# Shaping a nanobody against a sigma-70 region 4 protein

The target is an RNA polymerase sigma-70 region 4 domain-containing protein, or possibly one domain of it. The site is mostly helical, with some loop residues, and mixes nonpolar, polar and charged side chains.

Target sequence: MDTVGAELHAFLIQLGKKPDCVSHKTAHYVEHILHLLSADDEETLLHFYGIFGHRQETLKSLADERKISMEELAAQIAKHLRQLAITPEWQMVKNLIHPQ

The binder is a nanobody, a single antibody domain whose binding loops are CDR1, CDR2 and CDR3.

Starting sequence: QVQLVESGGGPVEAGGSLRLSCAASGRTDDLLEMAWFRQAPGKEREFLSVLDIVLLTASIADSVKGRFTMSRDPAKITVYLQMNGLKPEDTAVYYCAALGFNGNSSDIEDLDKLDWGQGTQVTVSS

In silico complex, binder last:
């Protein structure tokens, strides 16, 4: 379902714009969630969202580096978001951000 | 800065159809969402539809659900609004809007923070 991962997507955008929107402990858990991906896939998300000290890069820039279309990269990012969004780790973090 | 150019408006008979296009150019690299709004004379700008560029998910306002559909060209940053079963009350200027990472807003509903096109007139005769 294309709404799966939407909360995580919105949260990562906010985290990139305002890194201190969550506690250090909550940020640490989010970083661990990203480690569930392969190193290459994690690097893509870190740069797409500009989080955890990484420079934010546009979809086009990342796609060009990887020699794929923007559509293909967007689909990969959406796939990764869906994979992470169904994990118990994300559900726990979600409760920390939005208790109740 | 992103430039948005709407096209495809014009006169149409009630019950007819139109497809609006919005082409994005300039600094399109950071786009997150593109949306359609409309503004009838003397009324506030009304949200119609939004598409997330990453998730490829679309939502559409209840007032036009079943008649209007939003889509995109997979090869470029162009979005469409397919409008079917048009009524005289659909007469308005239709606007394309965009939201990016480097914008001042994280919410498509924060109208002051969006990038806007010039609009295209749709006139539905009875």
């Amino acid at each position: 379902m294309d709404t799966v991962g939407a909360e995580l997507h919105a949260f990562l955008i906010q985290l990139g714009k305002k890194p201190d929107c969550v506690s250090h402990k909550t940020a640490h858990y989010v970083e661990h969630i990203l480690h569930l991906l392969s190193a290459d896939d994690e690097e893509t998300l870190l740069h797409f969202y500009g989080i955890f000290g990484h420079r934010q890069e546009t979809l086009k820039s990342l796609a060009d580096e990887r020699k794929i279309s923007m559509e293909e990269l967007a689909a990969q990012i959406a796939k990764h978001l869906r994979q992470l969004a169904i994990t118990p780790e994300w559900q726990m973090v979600k409760n920390l951000i939005h208790p109740q | 800065q992103v430039q948005l150019v709407e096209s495809g408006g014009g006169p149409v008979e009630a019950g007819g159809s139109l497809r609006l296009s919005c082409a994005a150019s300039g600094r399109t690299d950071d786009l997150l969402e593109m949306a359609w709004f409309r503004q009838a004379p003397g009324k506030e700008r009304e949200f119609l539809s939004v598409l997330d560029i990453v998730l490829l998910t679309a939502s559409i306002a209840d007032s036009v659900k079943g008649r209007f559909t939003m889509s995109r060209d997979p090869a470029k940053i162009t979005v469409y609004l397919q409008m079917n079963g048009l009524k005289p009350e659909d007469t308005a200027v239709y606007y394309c809007a965009a939201l990016g990472f480097n914008g001042n807003s994280s919410d498509i509903e924060d109208l002051d923070k969006l990038d806007w096109g010039q609009g295209t007139q749709v006139t539905v005769s009875s």

All structures and binding outcomes here are computed predictions, not laboratory measurements. Each mutant is built from, and compared with, the best design so far, called the parent sequence. Numbering is sequential along each chain rather than by an antibody scheme.

## Across the binding loops

Q: What does S105A do in CDR3?

A: The mutant is predicted to bind better and becomes the parent sequence. The starting nanobody cannot be placed reliably on the target, whereas this one can. Alanine lacks serine's hydroxyl and only grazes target K17, so its contacts hardly explain the gain.

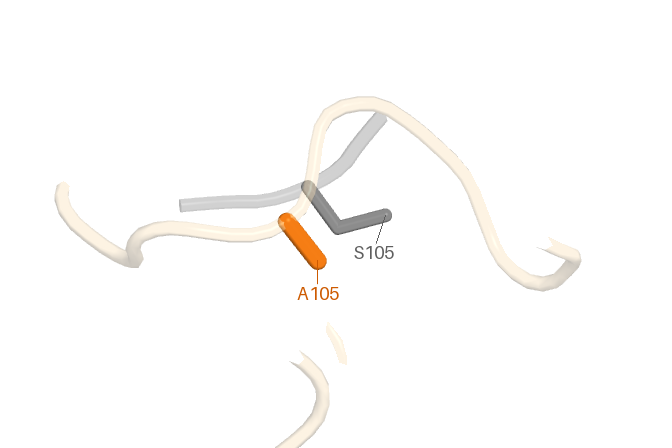
S105A, with the old side chain gray and the new one orange; target residues, blue in close-ups, are too distant to appear here. Each close-up shows one of several predicted models, with close polar atoms joined by dashes; the discussion ignores those that don't recur across predictions.

Q: How does D29S fare in CDR1?

A: It is predicted to bind worse. Binder D29 rests against target T58, and with serine the binding arrangement becomes uncertain. Aspartate's size or charge may matter, with target K60 nearby.

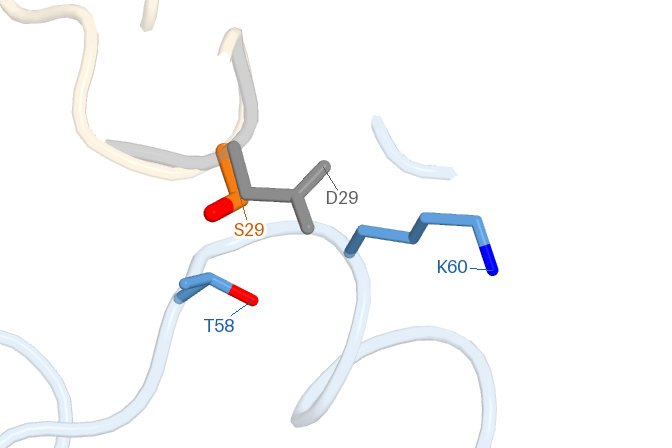
D29S overlaid on the parent sequence's pose, beside target T58 and K60.

Q: What about D52Q+T57R in CDR2?

A: The pair is predicted to bind worse. Binder D52 hydrogen-bonds to target H9, and binder T57 lies against target M1. The mutant has no dependable placement, and either the lost carboxylate or the bulky, positive arginine could be responsible.

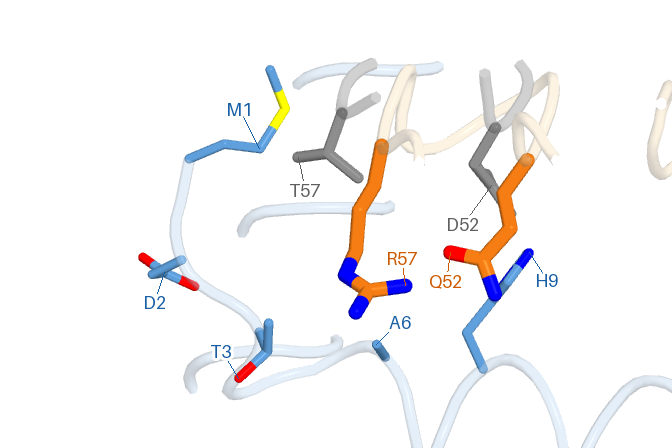
D52Q+T57R with target M1, D2, T3, A6 and H9.

## Nonpolar side chains in the loops

Q: What happens with F101L in CDR3?

A: This mutant is predicted to bind far worse. Binder F101 sits against target G16, K17 and Q56, and its backbone hydrogen-bonds to that lysine. With leucine, no convincing complex forms, suggesting that a flat ring supplies something hydrophobicity alone does not.

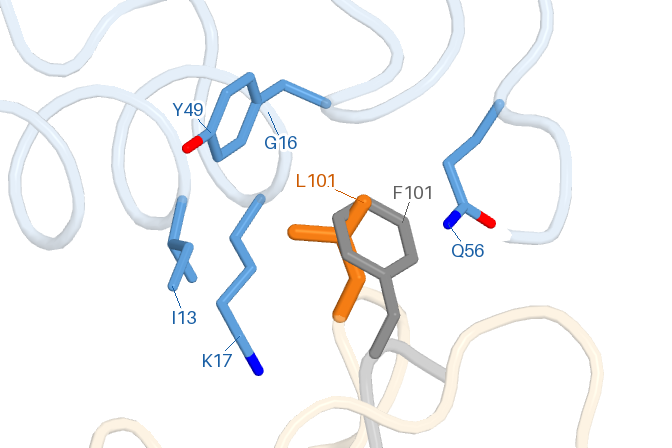
F101L among target I13, G16, K17, Y49 and Q56.

Q: And L55F+F101T, spanning CDR2 and CDR3?

A: Predicted binding is far worse. Binder L55 normally nestles against target A6, H9 and A78, but the mutant cannot be positioned with confidence. Phenylalanine may crowd that spot while threonine removes the ring at 101; their effects cannot be separated.

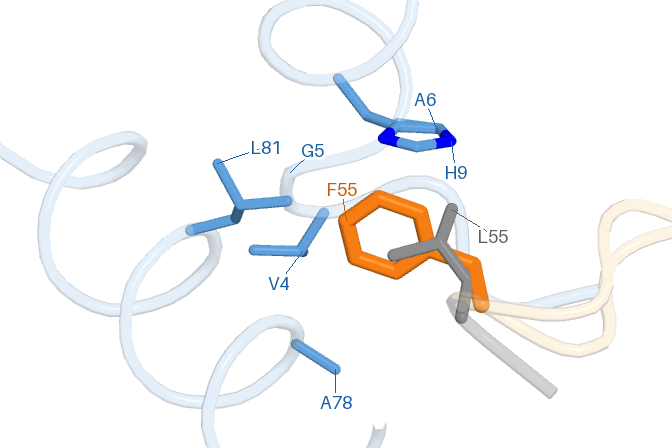
L55F near target A6, H9, A78 and L81.

Q: How does V54A in CDR2 compare?

A: The nanobody is predicted to bind far worse. Binder V54 fits against target H9, F48 and I77, and alanine leaves the complex poorly defined. Valine's branches probably fill a largely nonpolar space that a lone methyl group cannot.

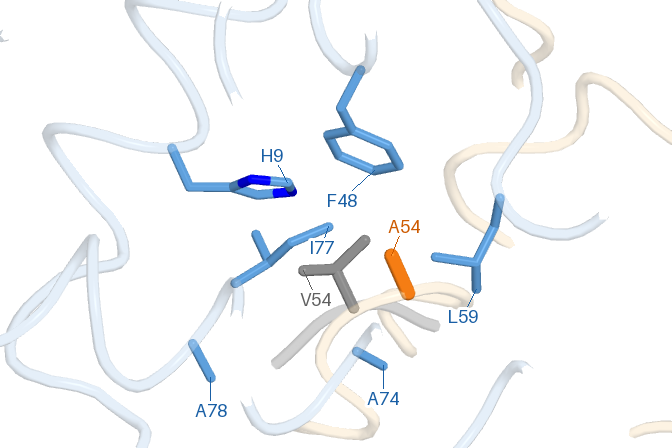
V54A with target H9, F48, I77 and A78.

Q: What does L55Q do next door?

A: It is predicted to bind worse. The nanobody shifts, and instead of meeting target A6, H9 and A78, the new glutamine merely brushes target D2. A polar amide seems a poor partner for those alanines.

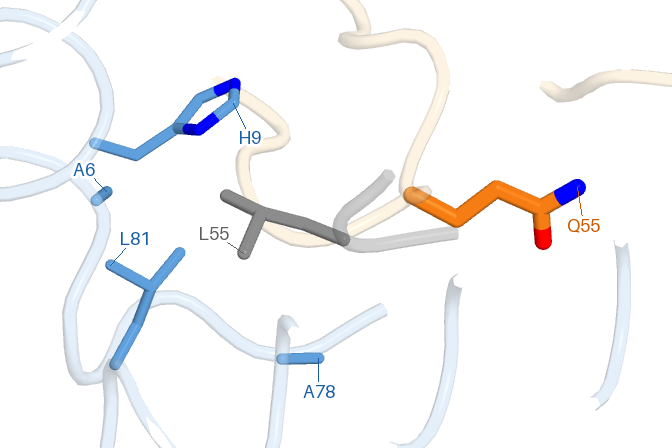
L55Q beside target A6, H9, A78 and L81.

Q: What follows from F101R+G103N in CDR3?

A: Together they are predicted to bind worse. Binder R101 hydrogen-bonds to the backbone of target F48 and still meets target Q56, but gives up target G16 and K17. At binder 103, a faint touch on that lysine becomes a backbone hydrogen bond. The new bonds may not repay the lost ring, though neither substitution is isolated here.

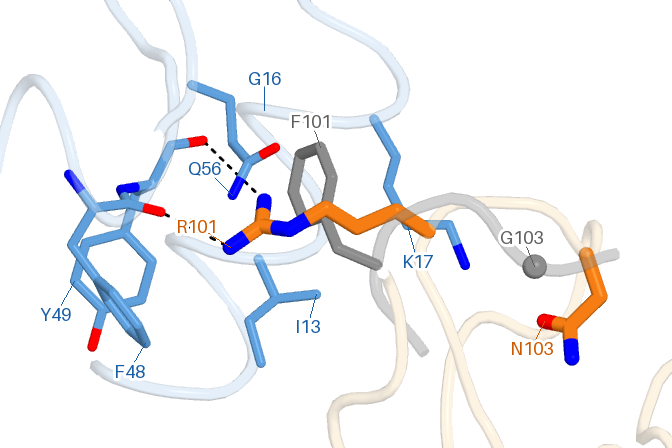
F101R+G103N with target G16, K17, F48 and Q56.

Q: How does L56Q+F101W fare, in CDR2 and CDR3?

A: This pair is predicted to bind better, and both substitutions carry forward. Binder W101 keeps phenylalanine's contacts and adds target I13 and Y49. Binder Q56 skims target E71 and A74, where leucine has no lasting contact. The broader ring is a plausible cause, but glutamine may contribute.

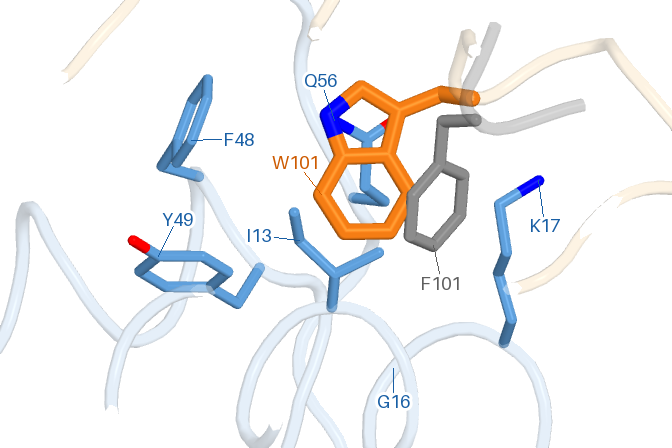
F101W among target I13, G16, K17, F48, Y49 and Q56.

Q: What about L32F+V54N, in CDR1 and CDR2?

A: The mutant is predicted to bind far worse. Binder L32 lies against target I13 and F48, and binder V54 against target H9, F48 and I77. With both replaced, no reliable arrangement emerges. Extra bulk at 32, a polar amide at 54, or both could disrupt this patch.

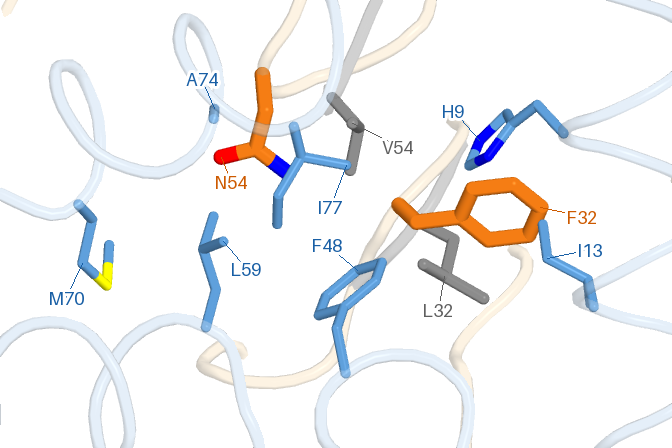
L32F+V54N overlaid on the parent sequence's pose, with target H9, I13, F48 and I77.

## CDR3 and its surroundings

Q: What does N104D do in CDR3?

A: It is predicted to bind better and joins the parent sequence. Asparagine has no consistent partner, while aspartate lightly touches target K17 and K18, whose positive charges may attract it. Binder Q56 also gains a hydrogen bond to the backbone of target E71.

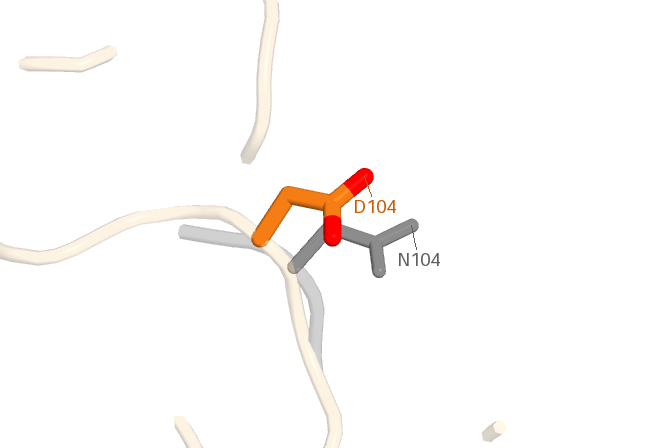
N104D, with no target residue near enough to draw.

Q: And W101R+A105D in the same loop?

A: Predicted binding becomes far worse. Binder R101 stays against target F48 and Q56, hydrogen-bonding to the former's backbone, but loses target I13, G16, K17 and Y49. Binder D105 only grazes target K17, and backbone hydrogen bonds to that lysine vanish at binder 100, 101 and 105. Binder L32 also leaves target F48. Either substitution could be unsettling the loop.

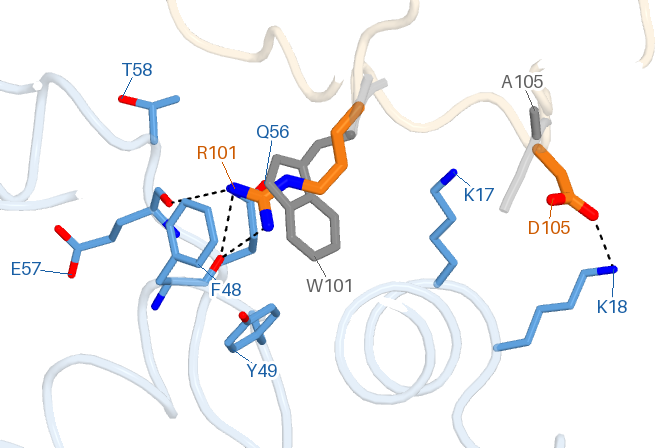
W101R+A105D with target K17, K18, F48, Y49 and Q56.

Q: How does L32F+G103Y, in CDR1 and CDR3, compare?

A: It is predicted to bind far worse. In the parent sequence, binder L32 meets target I13 and F48, and the backbone of binder G103 hydrogen-bonds to target K17. The mutant's placement is uncertain, perhaps because one or both new rings lack room.

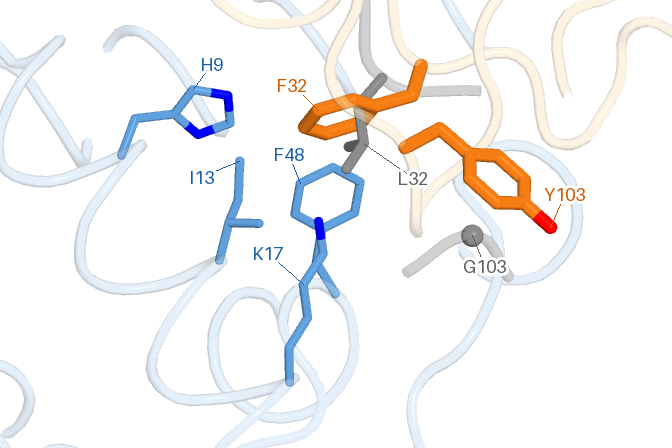
L32F+G103Y near target H9, I13, K17 and F48.

Q: What happens with I53V+S106I, in CDR2 and CDR3?

A: The nanobody is predicted to bind better, and both substitutions are kept. Binder 53 brushes target L59 and A74 either way. Serine at 106 skims target I13 and K17, whereas isoleucine settles against target Q14 and K18, probably along their nonpolar carbons. Binder V54 also reaches target A78. Contacts change more at 106, but neither substitution is tested alone.

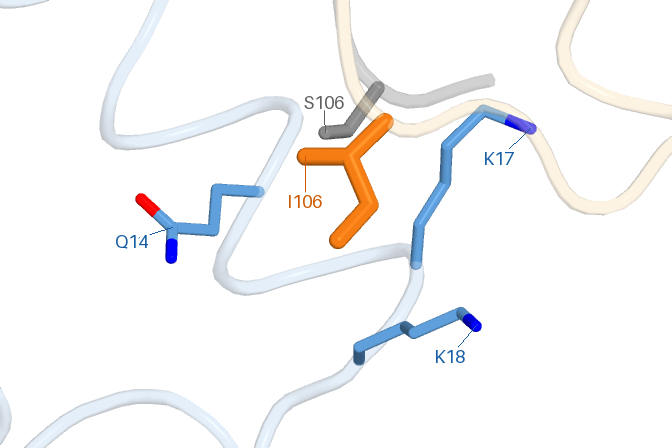
S106I beside target Q14, K17 and K18.

Q: What does I106D do?

A: This mutant is predicted to bind far worse. Aspartate trades the packing against target Q14 and K18 for a salt bridge to the latter. Binder G103 loses its hydrogen bond to target K17, binder W101 leaves target F48, and binder L55 replaces V54 against target A78. Charged groups must shed water to pair, so a salt bridge may be worth less than the packing it displaces.

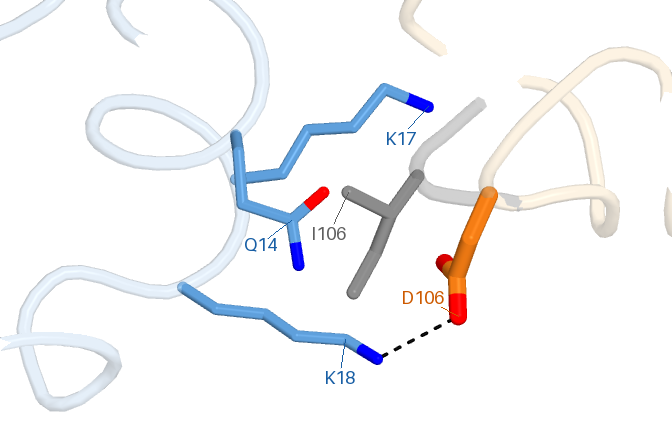
I106D with target Q14, K17 and K18.

Q: How does G103A fare in CDR3?

A: It is predicted to bind far worse. The backbone hydrogen bond to target K17 survives, but binder V54, W101 and I106 lose target A78, G16 and K18, respectively. Glycine may permit a loop shape or close approach that even a methyl group disturbs.

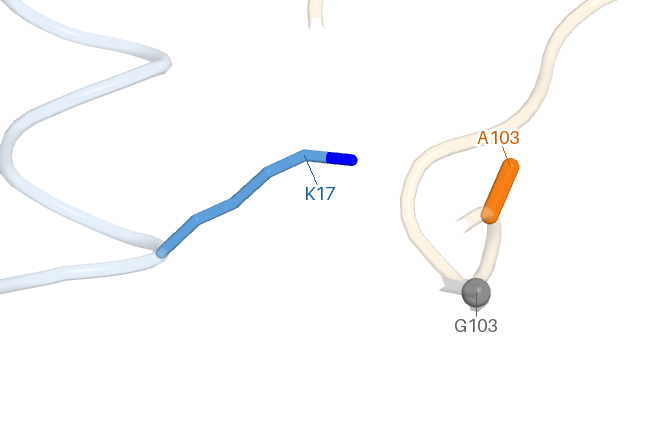
G103A beside target K17.

Q: What about D30M in CDR1?

A: The mutant is predicted to bind about equally well, so the parent sequence stays. Aspartate grazes target T58, and methionine adds only a light touch on target Q56, while binder W101 loses target G16. Position 30 appears peripheral.

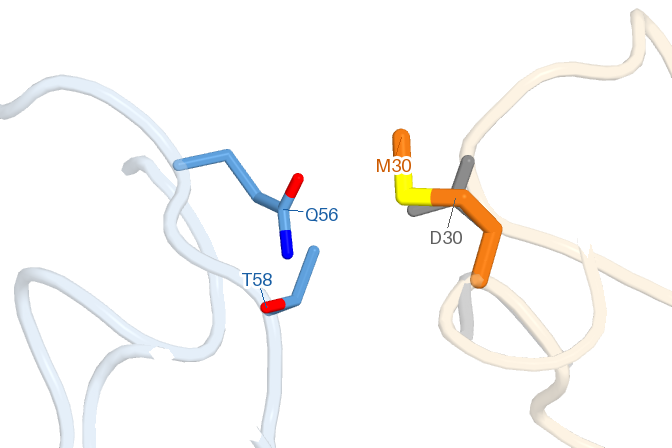
D30M near target Q56 and T58.

Q: What does W101R do on its own?

A: It is predicted to bind far worse. Arginine keeps the backbone hydrogen bond to target K17, still meets target F48 and Q56, and adds a bond to the backbone of F48. However, packing against target I13, G16, K17 and Y49 disappears. A flexible, charged chain apparently cannot replace the broad ring.

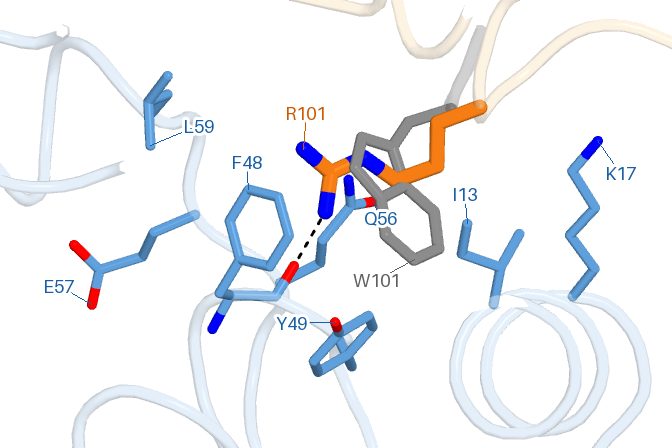
W101R among target I13, K17, F48, Y49 and Q56.

## The interface as a whole

The best design carries I53V+L56Q+F101W+N104D+S105A+S106I. It is predicted to bind far better than the start, with a confidently modelled interface.

Final sequence: QVQLVESGGGPVEAGGSLRLSCAASGRTDDLLEMAWFRQAPGKEREFLSVLDVVLQTASIADSVKGRFTMSRDPAKITVYLQMNGLKPEDTAVYYCAALGWNGDAIDIEDLDKLDWGQGTQVTVSS

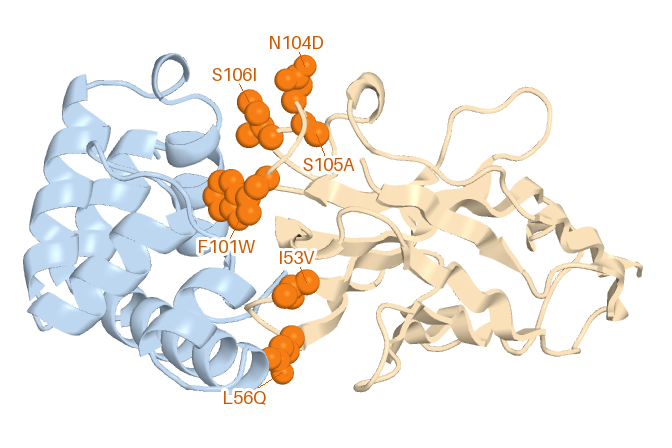
The final complex, with the target pale blue, the binder pale orange and side chains that differ from the start as orange spheres.

In CDR3, the predictions favor a large aromatic at 101, spread across target I13, G16, K17, F48, Y49 and Q56. They also favor glycine at 103, alanine at 105, aspartate at 104 near the target's lysines, and nonpolar isoleucine at 106. Loop shape seems important, since binder 100, 101, 103 and 105 hold target K17 through backbone hydrogen bonds. Binder K113 remains close to target K18, a possible repulsion left untested.

Elsewhere, they favor medium-sized aliphatic side chains: binder L32 against target I13, binder V54 against target H9, F48, I77 and A78, and binder L55 against target A6 and H9. Around these, binder D29 rests on target T58, while binder D52 and T57 hydrogen-bond to target H9 and T3, respectively. The evidence at 32, 52 and 57 comes only from paired substitutions.

By these predictions, a binder should avoid losing the ring at 101, enlarging 103, shrinking 54, or exchanging nonpolar packing at 55 or 106 for a polar group, even one that forms a salt bridge.